Reading the interface of a minibinder for cytidine deaminase

The starting design is a helical minibinder of 75 residues, modelled with its second and third helices lying against strands and loops of its target, cytidine deaminase.

Target sequence: MLCRKAEEALENAYCPYSKYRVGAAVMTGSGKVYTGCNIENSSYGASNCGERTAVFNAVSSGERNLTAIAVFTDIGNPPPFPCGICRQVLSEFCGGDTPVIVFDGEKSVYNLTLEELLPYSFELKSES

Starting design: GKERIIRELRDLAEELGDDKVQWAARAFIAAIREGNDYNTEANLENFFEPEDMDYYREPYDRLKEMAERYLRMRQ

Modelled complex:
């Protein structure tokens, strides 16, 4: 269901500039799922990646701790790995053990944890 | 303790080598470490589709048993 929700969210993507659609879903320990898609803007940092949109939907609904994240693109190159800003946003609401599922329409699946995506963030805290 | 349940979850995920089982186990580990409110059936349904359940019945039931054991420990 989580991965299917990410696939479904992709259909609402607004990406006229990159043509690269991303759907994302996040879940909580209560089992609730929140979705997002990338929402681009023409010329400035107002663009929002799909996973950041999903996190903001969850947080604005009162959630604080997320337990899984799925990120999907219907194109197989490149895979939709979260960017540095989105990794940082995820780290605010997720622990290092949190599964980050990155998958695409070419049936590639990358089974990661947030810690594997954010080694720099751990090193800065030194006591992580 | 919770560290034993975490080890059992990791062992289950490795034993079966299945992505959905691994995702579900890791999500449960994340919930344990964060001290989150946890709903076993709702969480597991996010990783296992109804049409897949004949295939996943055994690992699903094992994950459910571990979750219920953890929730009893917290009460």
């Amino acid at each position: 269901m989580l991965c299917r929700k990410a696939e479904e969210a992709l259909e609402n993507a607004y990406c006229p500039y990159s043509k690269y659609r991303v759907g994302a879903a996040v879940m909580t320990g209560s089992g609730k799922v929140y979705t997002g898609c990338n929402i681009e803007n023409s010329s400035y940092g107002a663009s929002n990646c799909g996973e950041r949109t999903a996190v903001f939907n969850a947080v604005s609904s009162g959630e604080r701790n997320l337990t899984a994240i799925a990120v999907f693109t219907d194109i197989g190159n490149p895979p939709p790995f979260p960017c540095g800003i989105c990794r940082q946003v995820l780290s605010e609401f997720c622990g290092g053990d949190t599964p980050v599922i990155v998958f695409d329409g070419e049936k590639s699946v990358y089974n990661l944890t947030l810690e594997e995506l954010l080694p720099y963030s751990f090193e800065l805290k030194s006591e992580s | 303790g919770k560290e034993r349940i975490i080890r059992e979850l990791r062992d289950l995920a490795e034993e079966l080598g299945d992505d959905k089982v691994q995702w579900a186990a890791r999500a449960f580990i994340a919930a344990i470490r964060e001290g989150n409110d946890y709903n076993t059936e709702a969480n597991l349904e996010n990783f296992f589709e109804p049409e897949d359940m004949d295939y996943y019945r055994e690992p699903y039931d094992r994950l459910k048993e571990m979750a219920e054991r953890y929730l009893r420990m917290r009460q």

On the binder's second helix, W23 rests against target C3, I101, V109 and N111, and R33 forms a salt bridge with target D97. The following loop meets target N65, G29 and S30. On the third helix, N46 hydrogen bonds to the target's first residues, while F47 lies against target L2, M27 and A68.

All structures and outcomes here come from comparing computed models, and none was measured. Each variant is made from the best design so far and judged against it, and its substitutions are carried forward only if it ranks higher.

What does N46->S do in the binder's third helix?

Prediction: It destabilizes the complex. N46 makes backbone hydrogen bonds with target M1 and L2, rests on target M27 and bonds to the backbone of target G31. Serine may be too short to do all this, though the variant's placement is too uncertain to show what is lost.

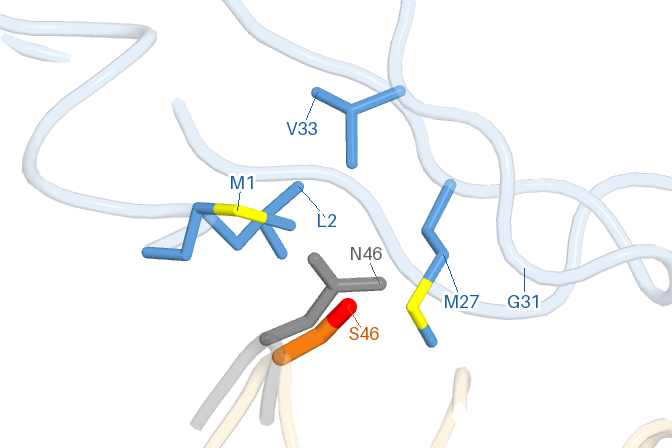
N46->S beside target M1, L2, M27 and G31, with the old side chain in gray, the new one in orange and target residues in blue. The close-ups each come from a single predicted structure, whose polar contacts are dashed; some don't hold up in repeat predictions, and the text doesn't count them.

How does the binder fare with N36->Y/A42->S?

Prediction: It ranks far lower. In the loop, N36 hydrogen bonds to target N65, while A42 on the third helix only grazes target S30 and G31. The variant has no reliable position on the target. Both side chains grow, so crowding is plausible, but either could be responsible.

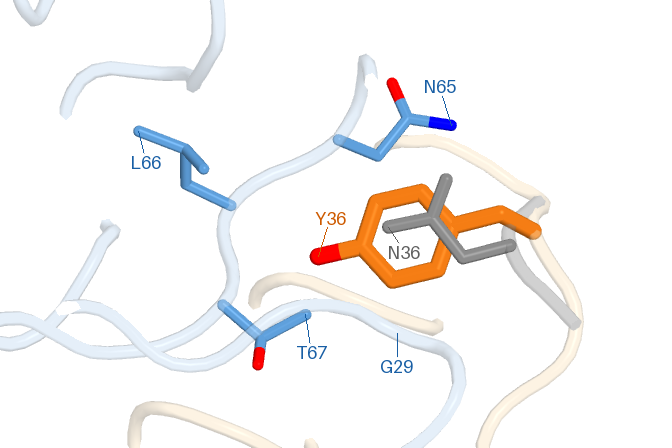
N36->Y with target G29, N65, L66 and T67.

What follows from removing a hydroxyl in the binder's loop with Y38->F?

Prediction: The substitution stabilizes the complex and is kept. Tyrosine only brushes target G29, whereas phenylalanine settles against it, although binder R33 and N43 lose some packing. Glycine leaves its backbone exposed, which may suit a plain nonpolar ring.

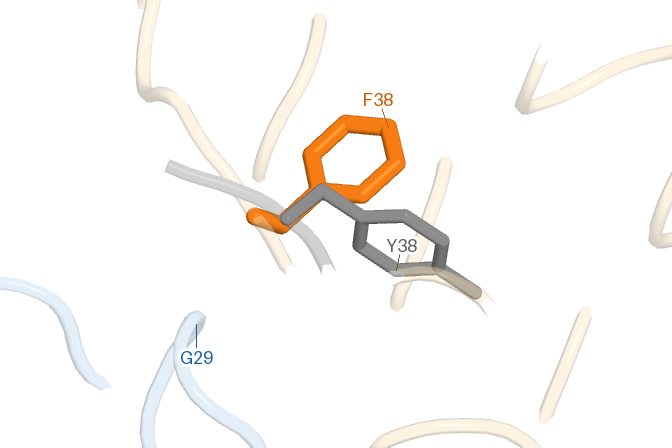
Y38->F next to target G29.

Does A30->L/E49->D help or hurt?

Prediction: The pair is expected to hurt. On the second helix, L30 reaches target N65, T67 and T98, where alanine only skimmed target D97 and T98. The shorter D49 loses glutamate's light contact with target M1 and R4. Some contacts appear elsewhere, but binder W23 parts from target C3, binder R26 from target T113 and binder R10 from target D97. Leucine may displace the helix, although its effect is not isolated.

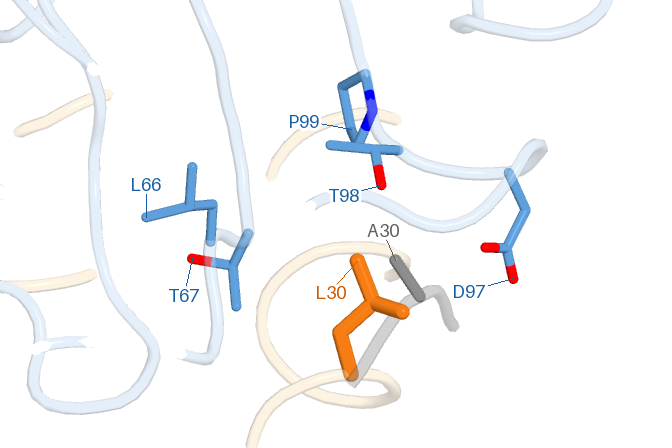
A30->L among target L66, T67, D97, T98 and P99.

What happens to the complex with W23->D/A30->H, both on the second helix?

Prediction: It is strongly destabilized. W23 covers target C3 and I101 and hydrogen bonds to target N111, while A30 sits lightly by target D97 and T98. No dependable arrangement emerges for the variant. A small, charged aspartate is probably a poor cover for that largely nonpolar patch, and histidine may add crowding.

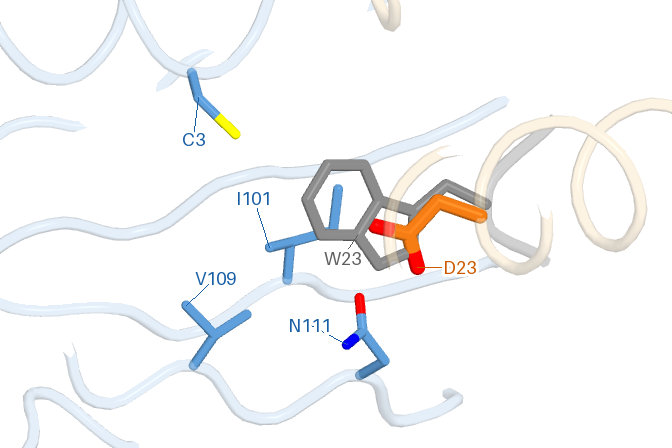
W23->D with target C3, I101, V109 and N111.

What about A30->S on its own?

Prediction: The ranking is about the same, so alanine stays. Serine lies against target D97 and hydrogen bonds to target T98, and binder R26 and N43 gain hydrogen bonds too. However, binder R10 loses its salt bridge to target D97 and binder N36 its bond to target N65, so gains and losses may cancel.

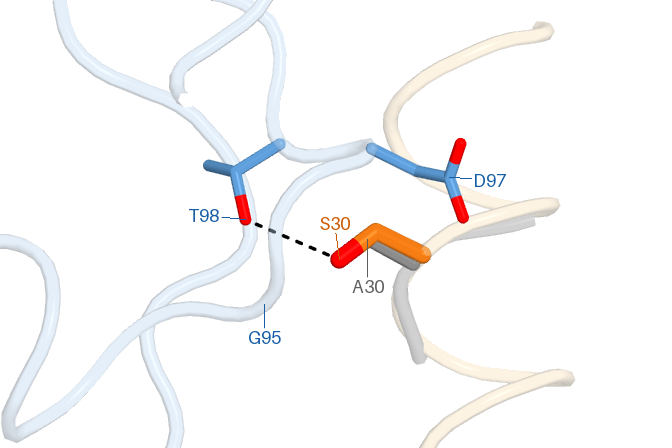
A30->S near target G95, D97 and T98.

How does E34->Q/N36->T play out where the second helix runs into the loop?

Prediction: It is computed to be favorable, and both substitutions are carried forward. E34 hardly reached target G95, but Q34 rests on target N65 and hydrogen bonds to the backbone of target L66. T36 stays against target N65 without asparagine's hydrogen bond. An amide can donate a bond to backbone oxygen as a carboxylate cannot, which may contribute, but the gain belongs to the pair.

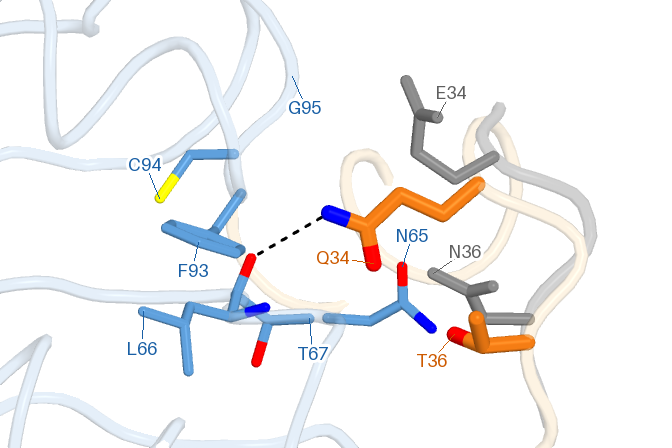
E34->Q/N36->T with target N65, L66, C94 and G95.

Does a positive charge at the end of that helix, from Q34->R, make a difference?

Prediction: The effect is roughly neutral, and glutamine remains. Arginine gives up the bond to the backbone of target L66, but bonds to target N65 and leans on target C94. This looks like an even trade between two hydrogen bond donors.

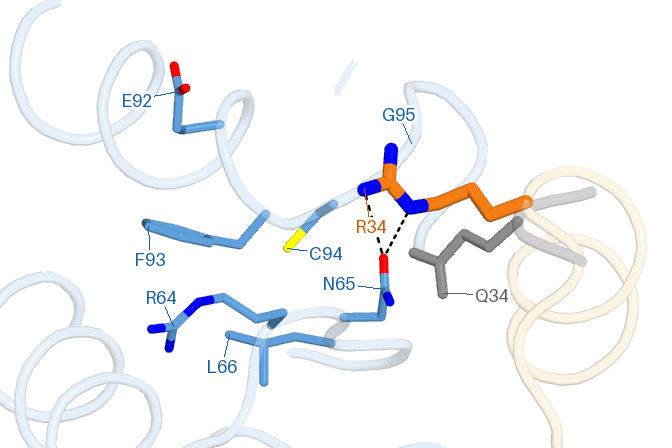
Q34->R with target N65, L66, F93 and C94.

What is the effect of A27->R/R33->K on the second helix?

Prediction: The pair greatly weakens binding. A27 faces target M27, T67, A68 and P99 with only faint contact, and R33 pairs with target D97. The variant cannot be placed with confidence. Since lysine keeps the positive charge, a lack of room for arginine at position 27 seems the likelier cause, though the two are not separated.

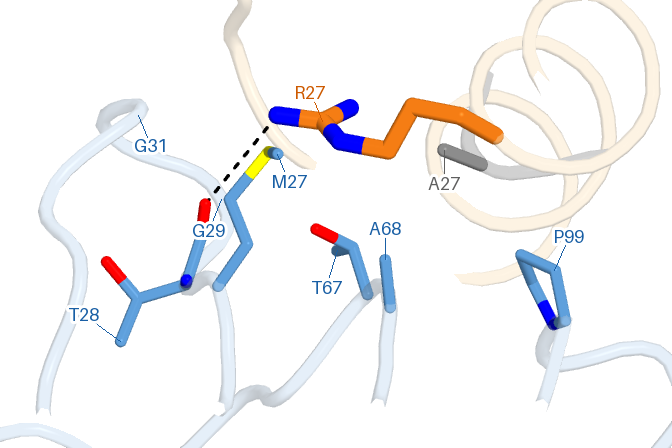
A27->R facing target M27, T67, A68 and P99.

How does A30->K fare, with the acidic target D97 nearby?

Prediction: It is computed to be highly unfavorable. Lysine keeps alanine's contact with target T67, adds target D97 and T98, and bonds to the backbone of target L66, but forms no salt bridge. Meanwhile binder D19 and W23 lose side-chain hydrogen bonds to target N111, and binder I29 leaves target D97. The long side chain seems to make its contacts at the cost of shifting the rest of the helix.

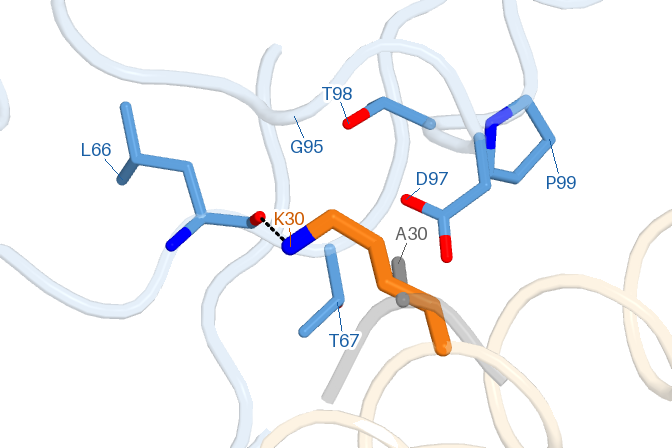
A30->K among target L66, T67, D97 and T98.

What if the loop's hydroxyl returns with F38->Y?

Prediction: The variant ranks lower, in agreement with the earlier comparison. This time both rings lie against target G29, so that contact does not explain the preference for phenylalanine. The visible loss is a distant hydrogen bond between binder D19 and target N111.

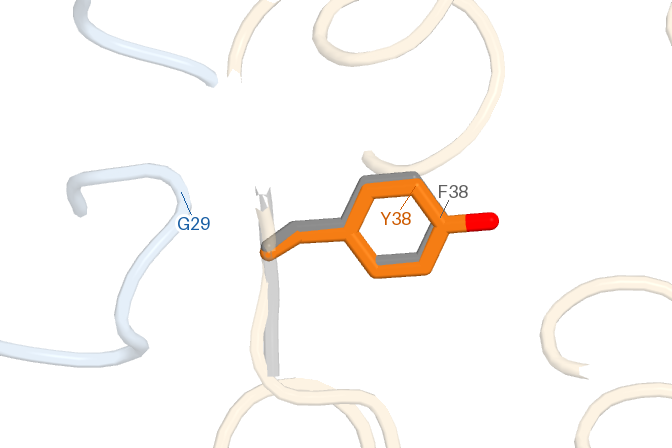
F38->Y beside target G29.

What do two new aromatic rings, A27->F/E49->F, bring?

Prediction: They are expected to hurt badly. A27 sits close to target M27 and T67, and E49, just past the third helix, forms a salt bridge with target R4. The variant yields no trustworthy bound structure. A ring may not fit at position 27, and one at position 49 cannot pair with a charge, so both could contribute.

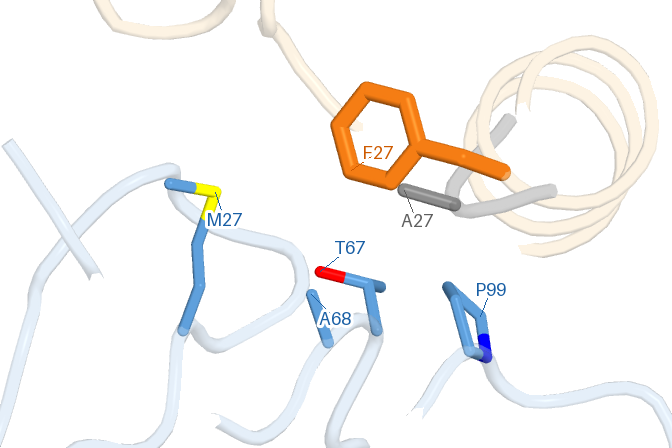
A27->F facing target M27, T67, A68 and P99.

How does A30->S behave now that the binder carries Q34 and T36?

Prediction: It strengthens binding and joins the best design so far. Serine keeps alanine's contact with target T67 and adds packing and a hydrogen bond with target T98. Binder Q34 also gains a bond to target N65 and contact with target C94. The same substitution was neutral earlier, so its value depends on its neighbors, perhaps because S30 and Q34, a helical turn apart, settle together.

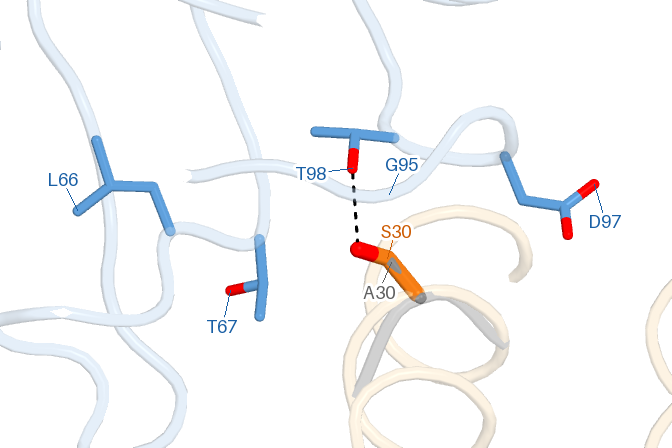
A30->S with target L66, T67, D97 and T98.

Where does A27->V/I29->R rank?

Prediction: It falls far below the best design so far. A27 lightly meets the target surface around T67 and A68, and I29 rests on target D97. Arginine might in principle pair with that aspartate, but the variant's position is unresolved. Every larger residue tried at position 27 fares poorly, which suggests tight space, although each comes with a second substitution.

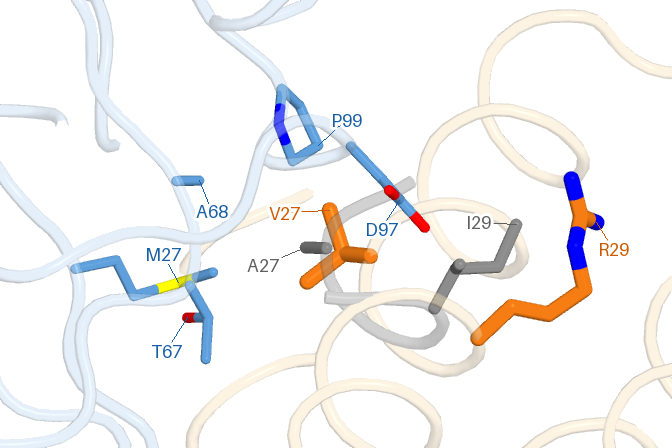
A27->V/I29->R with target M27, T67, A68, D97 and P99.

What does a negative charge in the loop, from N39->D, do?

Prediction: It leaves the ranking essentially unchanged, and asparagine is retained. Both residues touch target S30 and share a backbone-to-backbone hydrogen bond with target G29. That bond uses no side-chain atoms, which probably explains why a residue of similar shape is tolerated.

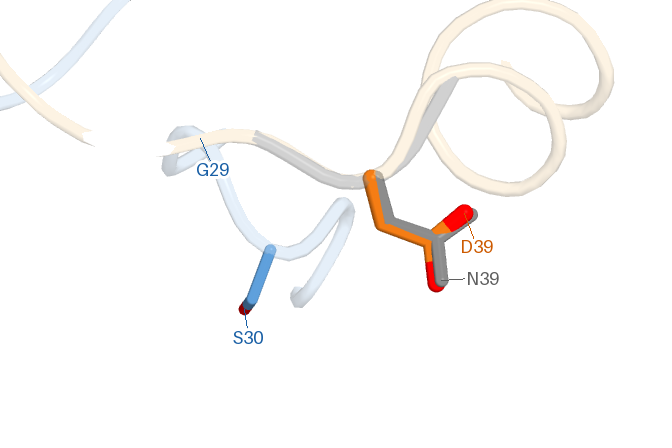
N39->D beside target G29 and S30.

How does the complex respond to F38->N/E45->Y?

Prediction: It is destabilized. On the third helix, Y45 lies against target M1, which glutamate scarcely reached, but N38 in the loop keeps only a trace of phenylalanine's contact with target G29. The new ring may fail to make up for the one removed, though neither substitution is tested alone.

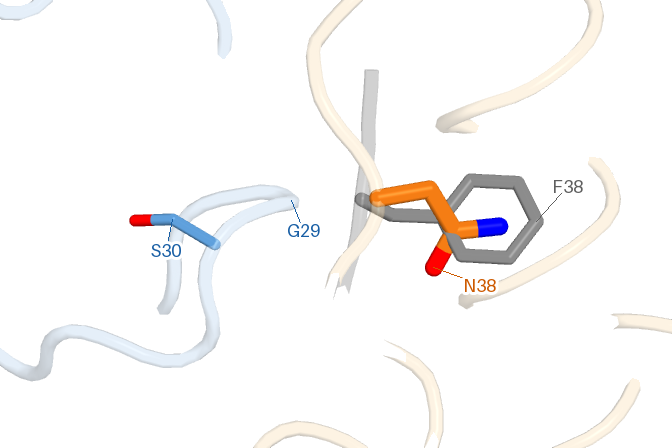
F38->N near target G29 and S30.

What comes of R33->H/N39->Y?

Prediction: The variant ranks much lower. R33 supplied a salt bridge to target D97, and N39 held the loop against target G29 and S30. The new model is too uncertain for contacts to be read. Histidine, shorter and mostly uncharged, is unlikely to keep the bridge, and tyrosine may be too bulky for the loop.

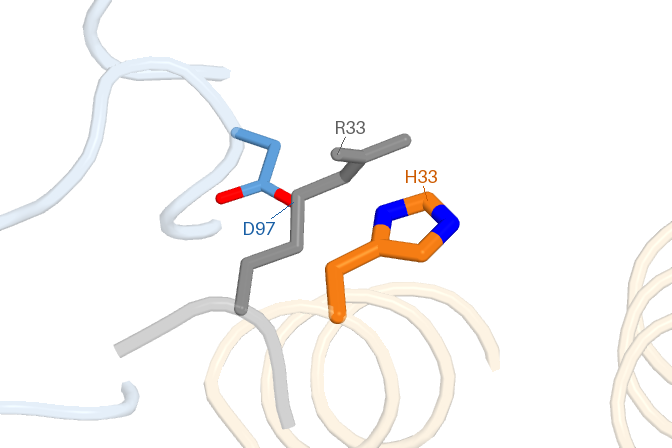
R33->H next to target D97.

Does it matter if T36->I makes that loop position nonpolar?

Prediction: There is no appreciable change, so threonine stays. Both branched side chains rest against target N65, suggesting that threonine's hydroxyl adds little here.

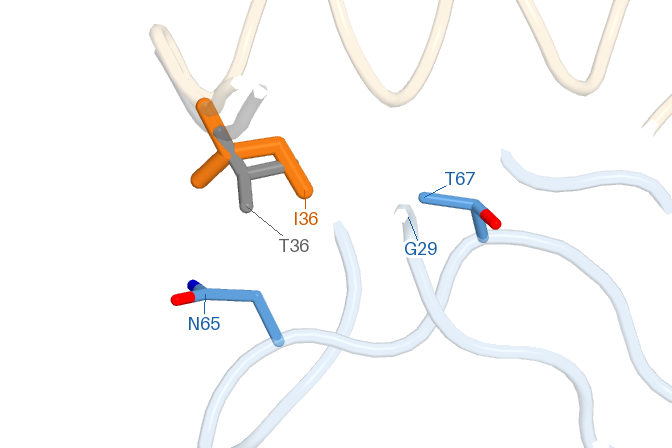
T36->I with target G29, N65 and T67.

What results from Q22->L/N43->T, on the second and third helices?

Prediction: The pair is expected to help and is kept. L22 sits against target N111, which glutamine only grazed in the best design so far. T43 gives up asparagine's packing on target M27 and its bond to the backbone of target G29, and binder W23 loses contact with target V109. Leucine's packing and its preference for helices may outweigh these losses, but the contacts alone do not account for the gain.

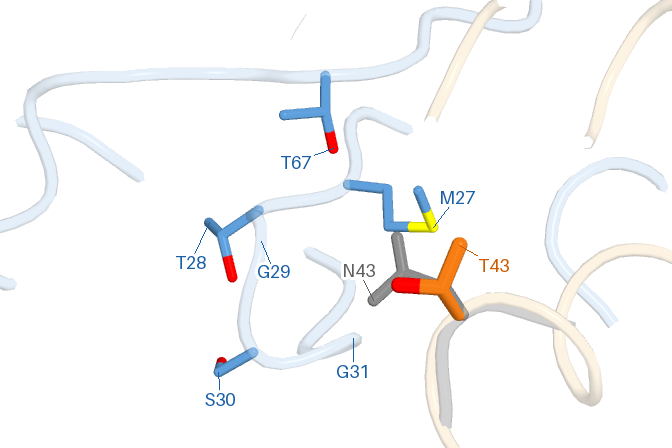
N43->T near target M27, G29 and G31.

The best design overall carries Q22->L/A30->S/E34->Q/N36->T/Y38->F/N43->T. It ranks far higher than the start, and its interface is predicted with confidence.

Final design: GKERIIRELRDLAEELGDDKVLWAARAFISAIRQGTDFNTEATLENFFEPEDMDYYREPYDRLKEMAERYLRMRQ

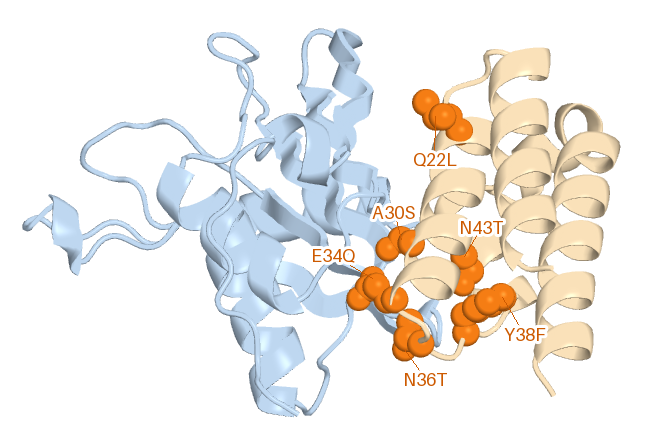
The final complex, with the target in pale blue, the binder in pale orange and the side chains that differ from the start as orange spheres.

Against this target, the predictions favor a second helix that brings nonpolar bulk at one end and polar contacts at the other. Binder L22 and W23 meet target N111, with the tryptophan also covering target C3 and I101, and binder R26 lies on target P99 and T113. Further along, the models prefer a small serine at binder position 30 to bond with target T98, together with a long hydrogen bond donor such as glutamine at position 34 for target N65 and L66. Binder R10 and R33 both pair with target D97.

In the binder's loop, the predictions favor phenylalanine at position 38 against target G29, and accept threonine or isoleucine at 36 and asparagine or aspartate at 39. Near the target's amino terminus, they prefer asparagine to serine at binder position 46. The best design also retains the nonpolar F47 and the salt bridge from E49 to target R4, though neither is tested alone. The computed outcomes argue against lysine at binder position 30 and, on the weaker evidence of paired substitutions, against enlarging A27, placing other bulky residues at 30 or tyrosine at 36, or giving up W23 and the salt bridges.